Interviewer: What surface does this binder cover?

Designer: A stretch of strands and adjoining loops on 8-oxo-dGTP diphosphatase from Brevibacillus, where hydrophobic side chains lie among polar and charged ones. All structures and binding changes here are computed predictions, not laboratory measurements.

Interviewer: The target sequence is: MIRYTICFLKQGSRFLMLNRFHPPTMGLWNGVGGKIEPGESPLMSVLREVWEETGIRLETATYKGVISWKLDGSLTGGMHAFLAELPDDLIYATPSLVEEGVLAWKEEDWLLHPDNSGVPENLPLFLPVMLSTTDCFAYHFDYSKGRVVAHEKRPLPELIK

The starting minibinder, 63 residues long, is: MTEDEIYELKFEQYVAQLRRNGEEEEAEAALEIREILKDFGFTPEEILETIMQELAVVEEQRQ

A model of the two together, with the target as the first chain:
Amino acid sequence: MIRYTICFLKQGSRFLMLNRFHPPTMGLWNGVGGKIEPGESPLMSVLREVWEETGIRLETATYKGVISWKLDGSLTGGMHAFLAELPDDLIYATPSLVEEGVLAWKEEDWLLHPDNSGVPENLPLFLPVMLSTTDCFAYHFDYSKGRVVAHEKRPLPELIK
Amino acid sequence: MTEDEIYELKFEQYVAQLRRNGEEEEAEAALEIREILKDFGFTPEEILETIMQELAVVEEQRQ
Repeated sequence: MIRYTICFLKQGSRFLMLNRFHPPTMGLWNGVGGKIEPGESPLMSVLREVWEETGIRLETATYKGVISWKLDGSLTGGMHAFLAELPDDLIYATPSLVEEGVLAWKEEDWLLHPDNSGVPENLPLFLPVMLSTTDCFAYHFDYSKGRVVAHEKRPLPELIK
Repeated sequence: MTEDEIYELKFEQYVAQLRRNGEEEEAEAALEIREILKDFGFTPEEILETIMQELAVVEEQRQ
């Protein structure tokens, strides 16, 4: 079931990343987000999660599409993906210990370095595309024994011109 | 009627309304999105949710 949201909080060349205390991405740096609650749209969910996890109140976030995955040949999850540009003058002290984990600023080139084992394996396969275009995409990842063994992306056509 | 059938009907109603309004390019875009997401194993509810979320972003951009 595709019942999660994720938001990448960008300020210039860096992102405010969360290293979670609990599965599924325990111990890895990822975007802020969580499960969509009953009656929430994906946007409402991501704004609530960002506020709850960081204290930052966003007015909106840019929708970038969907990320889904299969584990060992069956579909097991997915999330709606968002990007938010933080104000250049926002000051957010890190590291910050919060209920869900540790927040810290991470440079884009560190996050995307091919040898980086501190992020989920799929992150460098989708984040550069999200940053390079205004189009929405559907990203799909096949995992076998905890490793990405295949991936695909498809642009989602615009619904309104 | 199953939940899947309900959401499939809502999607079909949305496409039919686009066509009645003369918005054929938008109708074809919605159909293409459904096929992409079906290929990735999305349920009818998740397909409609994705469509509605993309529409919400476009409406915000127009303001």

Each candidate is built from and compared with the best design so far, the reference. Does p.Gly41Val make the binder stickier?

Designer: No, it is predicted to be less sticky. Binder Gly41 sits in the loop between helices 2 and 3, without a stable target contact. With valine, the binder cannot be placed reliably. Perhaps the turn needs glycine's backbone freedom.

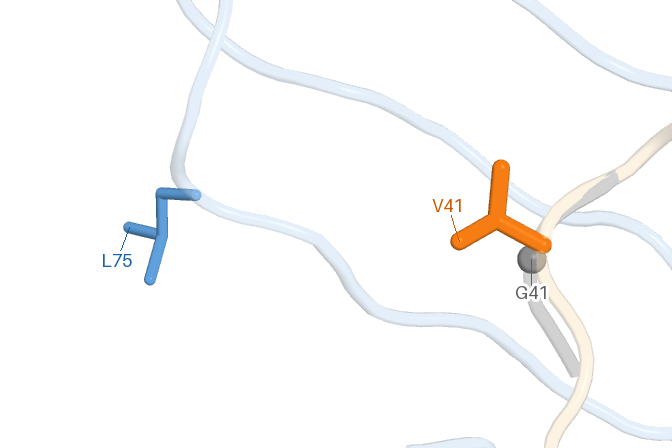
p.Gly41Val near target Leu75, with the old side chain gray, the new one orange and target residues blue. In every panel, a dashed line is a polar contact in that particular model; the text goes by what most predictions agree on, which may be fewer bonds.

Interviewer: Would p.Glu32Gln hurt the binder's grip?

Designer: No, predicted binding holds about steady. In helix 2, either side chain rests against target Pro157, so the charge seems dispensable in this setting. The starting design remains the reference.

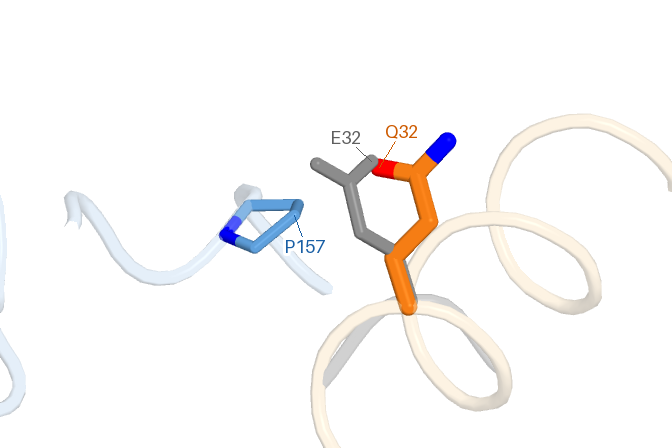
p.Glu32Gln beside target Pro157.

Interviewer: Which way do p.Ile36Leu, p.Thr50Ala and p.Glu54Gln together shift affinity?

Designer: Sharply upward, by prediction, and all three carry forward. In helix 2, Ile36 lies against target Arg154 and Leu156, whereas leucine only grazes that region. In helix 3, position 50 trades light contacts around target Tyr63 and His80 for one with Ile2, and position 54 moves from target Tyr63 and Leu159 to Leu156. Binder Gln53 also gains a hydrogen bond to the backbone of target Ile2. Removing a charge from hydrophobic surroundings may help, but this candidate cannot apportion credit.

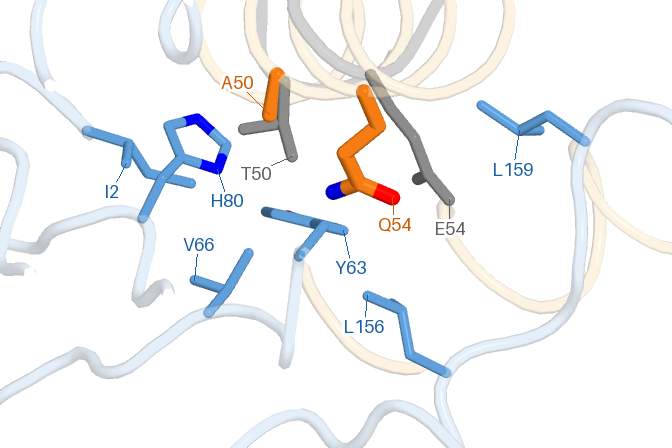
p.Glu54Gln and p.Thr50Ala with target Ile2, Tyr63, His80, Leu156 and Leu159.

Interviewer: Do p.Glu26Arg, p.Ile51Phe and p.Glu60Met reduce affinity?

Designer: Yes, predicted affinity falls steeply. Binder Glu26 and Ile51 both touch target Leu159, while binder Glu60 hydrogen-bonds to target Ser41 and leans on Leu43. The candidate has no dependable bound arrangement, and the charge reversal, added bulk and lost polar group are all possible causes.

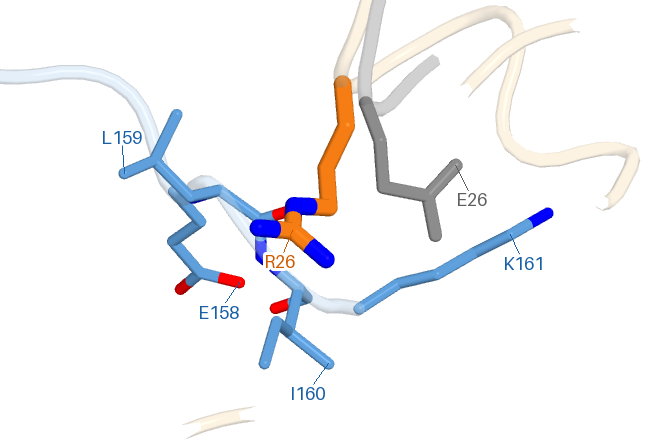
p.Glu26Arg overlaid on the reference pose, with target Glu158, Leu159, Ile160 and Lys161.

Interviewer: What is your verdict on p.Glu32Gln in the current reference: help, hindrance or neither?

Designer: A major predicted hindrance. Binder Glu32 still meets target Pro157, but glutamine now leaves the binder's placement uncertain. That contact does not explain the difference from before; a mutation tolerated in one background can be costly in another.

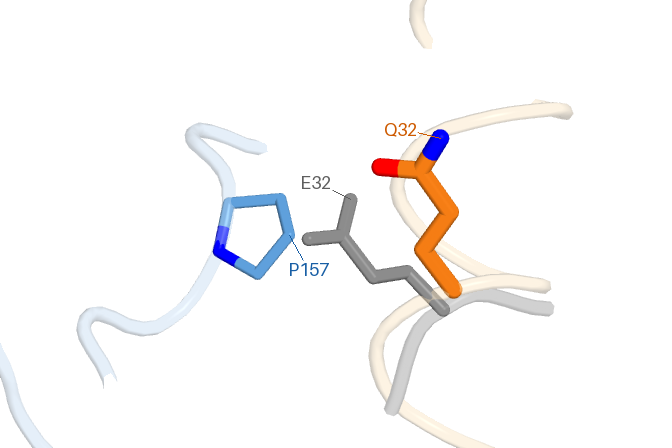
p.Glu32Gln next to target Pro157.

Interviewer: Does p.Leu36Ile make the binder stickier?

Designer: Yes, stickier in the predictions, and this becomes the reference. Leucine skims target Ala138 and the stretch from Arg154 to Pro157, while the restored isoleucine settles against Arg154. Its branching may fit better along arginine's hydrocarbon stem. The gain comes although binder Gln54 loses target Leu156.

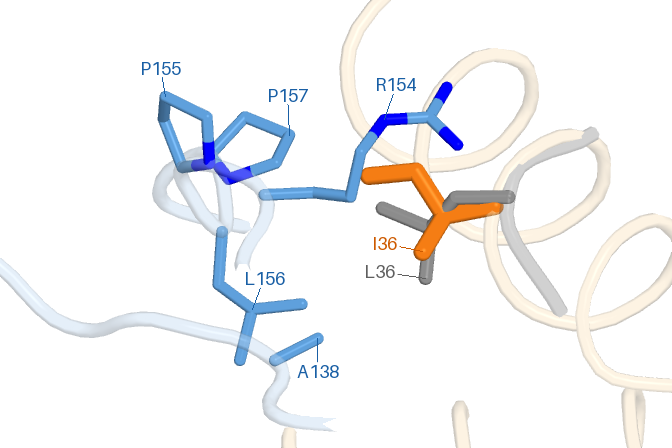
p.Leu36Ile with target Ala138 and Arg154 through Pro157.

Interviewer: Would p.Asp39Ala hurt the grip?

Designer: Yes, it is expected to weaken binding greatly. Asp39, in binder helix 2, forms a salt bridge with target Arg154. Alanine makes no lasting contact, and the binder shifts, losing the bond from its Gln53 to target Ile2. The charge pair probably helps hold it in register.

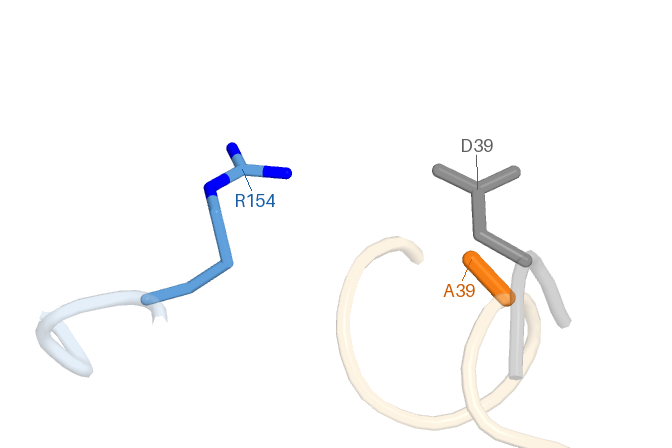
p.Asp39Ala beside target Arg154.

Interviewer: In which direction does p.Glu60Ala move affinity?

Designer: Far downward, as modelled. Near the end of binder helix 3, Glu60 engages target Ser41 and Leu43; alanine reaches neither. Binder Gln53 also loses its hydrogen bonds to target Ile2 and His80, suggesting that the effect spreads along the helix.

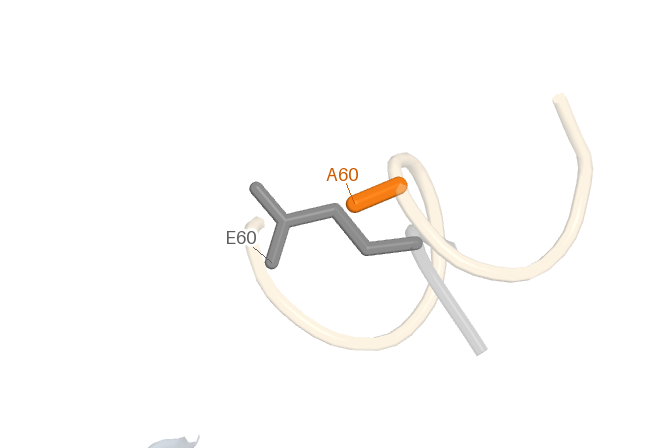
p.Glu60Ala, with no target residue near enough to be drawn.

Interviewer: Do p.Phe40Tyr, p.Gly41Val and p.Glu49Ser lower affinity?

Designer: Yes, computed affinity drops heavily, and no convincing complex emerges. In the reference, binder Phe40 nestles among target Ala138, His140, Glu152 and Arg154, binder Gly41 brushes target Leu75, and binder Glu49 meets target Met1. The valine is unfavorable alone in the starting design, but the added hydroxyl or the shorter serine could also matter.

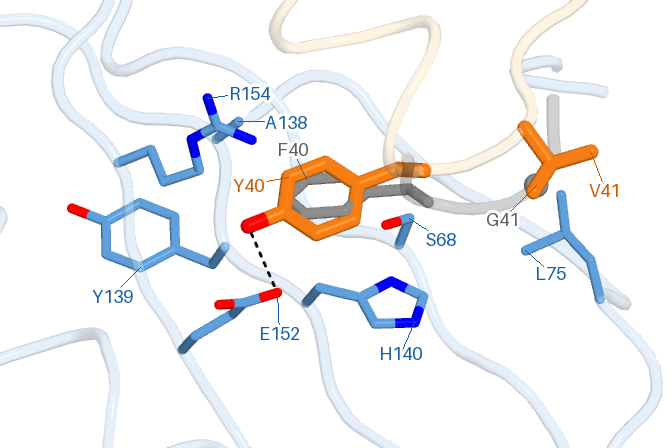
p.Phe40Tyr and p.Gly41Val with target Leu75, Ala138, His140, Glu152 and Arg154.

Interviewer: Is p.Glu60Ile a help, a hindrance or neither?

Designer: A large hindrance, by prediction. Isoleucine touches the target's Thr60 instead of its Ser41 and Leu43. A hydrophobic contact apparently cannot replace glutamate's reach and hydrogen bond.

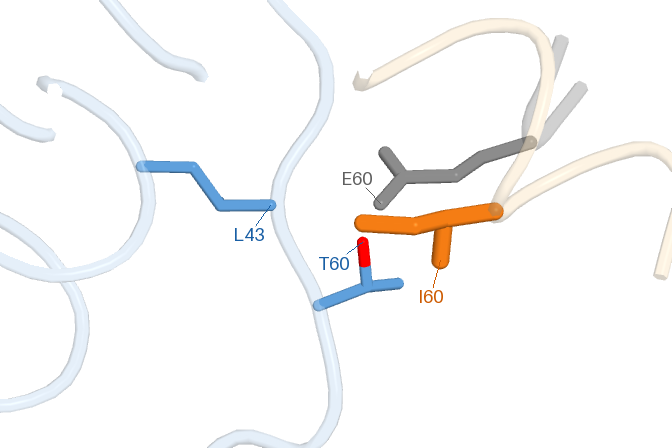
p.Glu60Ile with target Leu43 and Thr60.

Interviewer: Does p.Glu32Val make the binder stickier?

Designer: No, far less sticky as modelled. Glutamate lies against target Pro157, whereas valine leaves no trustworthy placement. Valine suits helices poorly, but that cannot explain the earlier loss with glutamine, so this position's sensitivity remains unexplained.

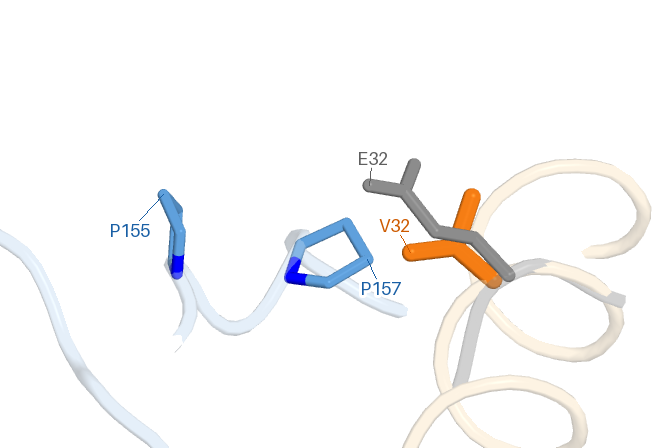
p.Glu32Val overlaid on the reference pose, with target Pro155 and Pro157.

Interviewer: Would p.Glu32Lys, p.Ile36Arg and p.Leu55Val hurt the grip?

Designer: Yes, predicted binding weakens severely, and the docking becomes uncertain. The original residues contact target Pro157, Arg154, and Leu159 with Ile160, respectively. New positive charges near target Arg154 may be repelled, and valine offers less hydrophobic reach than leucine, but these effects cannot be separated.

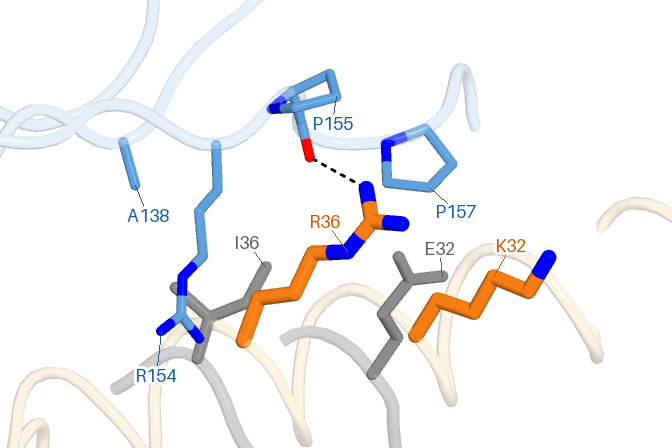
p.Ile36Arg and p.Glu32Lys with target Ala138, Arg154, Pro155 and Pro157.

Interviewer: Which way does p.Glu60Val shift affinity?

Designer: Steeply downward, in the predictions. Valine gives up target Ser41 and Leu43 and only just reaches target Thr60. Like alanine and isoleucine, it has no side-chain hydrogen-bond acceptor, which may be their shared problem.

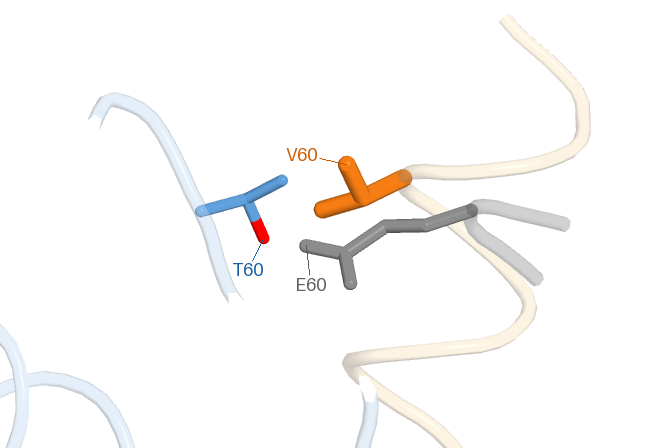
p.Glu60Val near target Thr60.

Interviewer: Does p.Ala50Thr reduce affinity?

Designer: No, predicted affinity increases, giving a new reference. Both residues contact target Ile2, but with threonine restored, binder Gln54 gains a hydrogen bond to target Tyr63. The larger side chain may adjust how helix 3 sits. Only p.Glu54Gln now separates the reference from the start, so it accounts for the net gain.

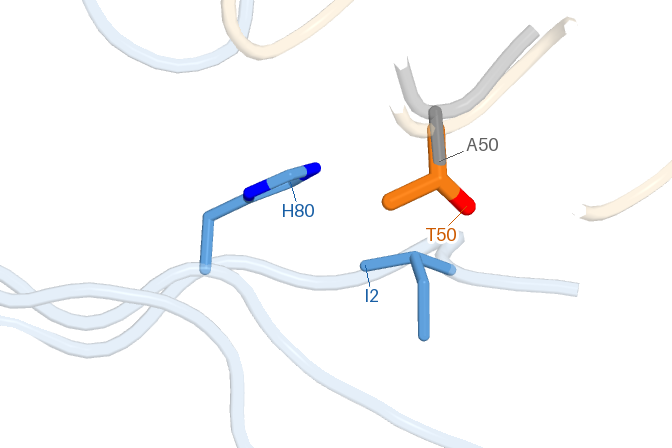
p.Ala50Thr with target Ile2 and His80.

Interviewer: And your verdict on p.Glu60Val in this reference?

Designer: Again a strong predicted hindrance. Glutamate's contacts with target Ser41 and Leu43 give way to a faint touch on target Thr60, and binder Thr50 loses target Ile2. The preference for glutamate holds in both backgrounds.

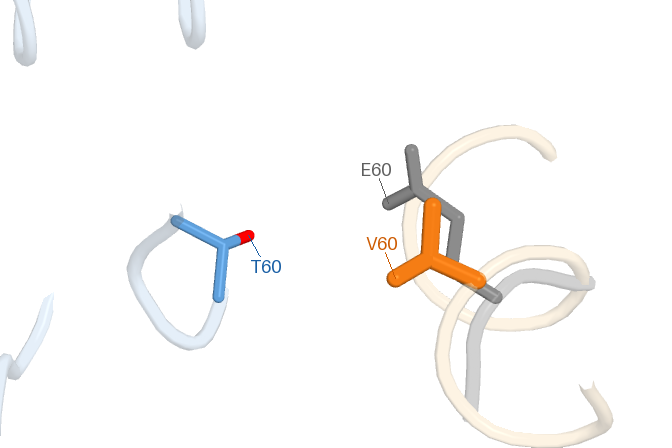
p.Glu60Val beside target Thr60.

Interviewer: Does p.Val57Phe make the binder stickier?

Designer: No, it is expected to be much less sticky. Val57, in binder helix 3, fits against target Pro42, Tyr63 and Phe82. Phenylalanine keeps Tyr63 but exchanges the others for target Thr62, suggesting that its ring is too large for the spot.

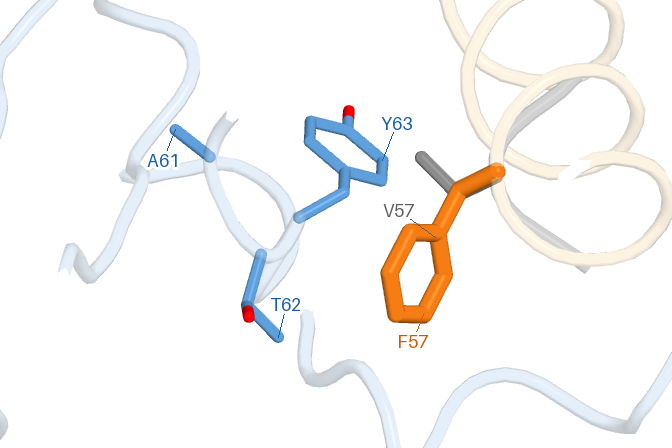
p.Val57Phe with target Ala61, Thr62 and Tyr63.

Interviewer: Would p.Ile51Val, p.Glu59Gln and p.Glu60Phe hurt the grip?

Designer: Yes, modelled binding is far weaker, with no well-defined complex. In the reference, these helix 3 residues meet target Leu159, Ile160, and Ser41 with Leu43, respectively. Losing binder Glu60 is a plausible cause given its single mutations, though the other two changes may contribute.

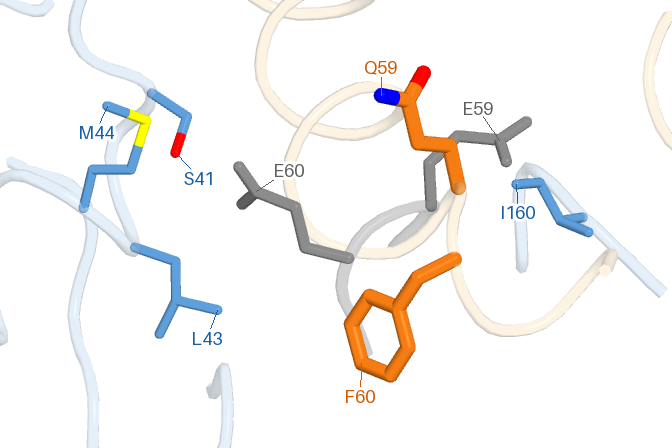
p.Glu60Phe and p.Glu59Gln overlaid on the reference pose, with target Ser41, Leu43, Met44 and Ile160.

Interviewer: In which direction does p.Gln54Ile move affinity?

Designer: Upward, by prediction, and the mutation is kept. Glutamine touches and hydrogen-bonds to target Tyr63. Isoleucine gives up the bond, keeps the contact and adds target Ile160, which binder Ile33 now also reaches. The progression from glutamate through glutamine to isoleucine suggests that this patch prefers a nonpolar partner.

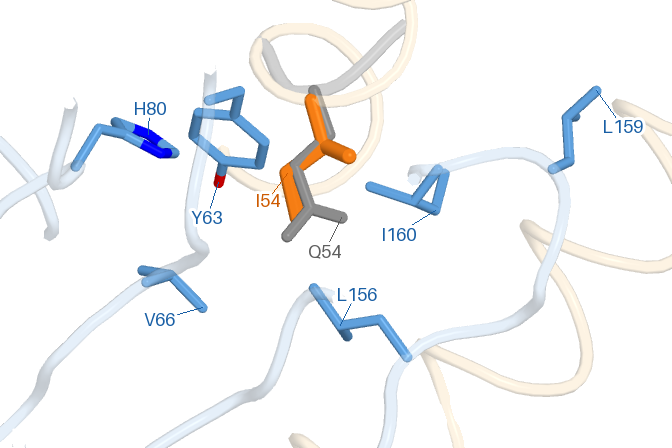
p.Gln54Ile with target Tyr63, Val66, His80, Leu156, Leu159 and Ile160.

Interviewer: Which design is best overall?

Designer: That one, with a confidently modelled interface and far better predicted binding than the start. Its only net mutation is p.Glu54Ile, and its sequence is: MTEDEIYELKFEQYVAQLRRNGEEEEAEAALEIREILKDFGFTPEEILETIMQILAVVEEQRQ

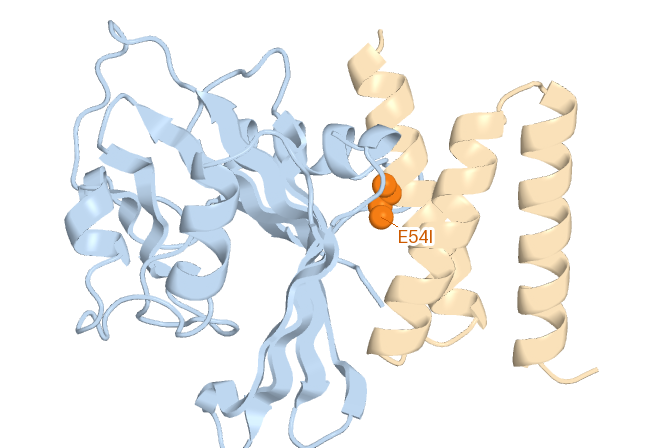
The final complex, with the target pale blue, the binder pale orange and the side chain from p.Glu54Ile as orange spheres.

Interviewer: What does this target want from a binder?

Designer: The predictions favor compact hydrophobic side chains on helix 3: Ile54 against target Tyr63 and Ile160, and Val57 against target Pro42, Tyr63 and Phe82. They prefer threonine to alanine at binder position 50, and isoleucine to leucine at 36. Two acidic binder residues appear to anchor the edges, Asp39 pairing with target Arg154 and Glu60 bonding to target Ser41. Binder Phe40 adds aromatic packing around target His140, and binder Gln53 bonds to target Ile2 and His80, though neither is mutated alone.

The predictions argue against removing either acidic anchor, putting a bulky ring at binder position 57, leaving a negative charge at 54 or replacing the loop's Gly41 with valine. They also favor keeping binder Glu32, whose replacement can cost far more than its modest contact suggests.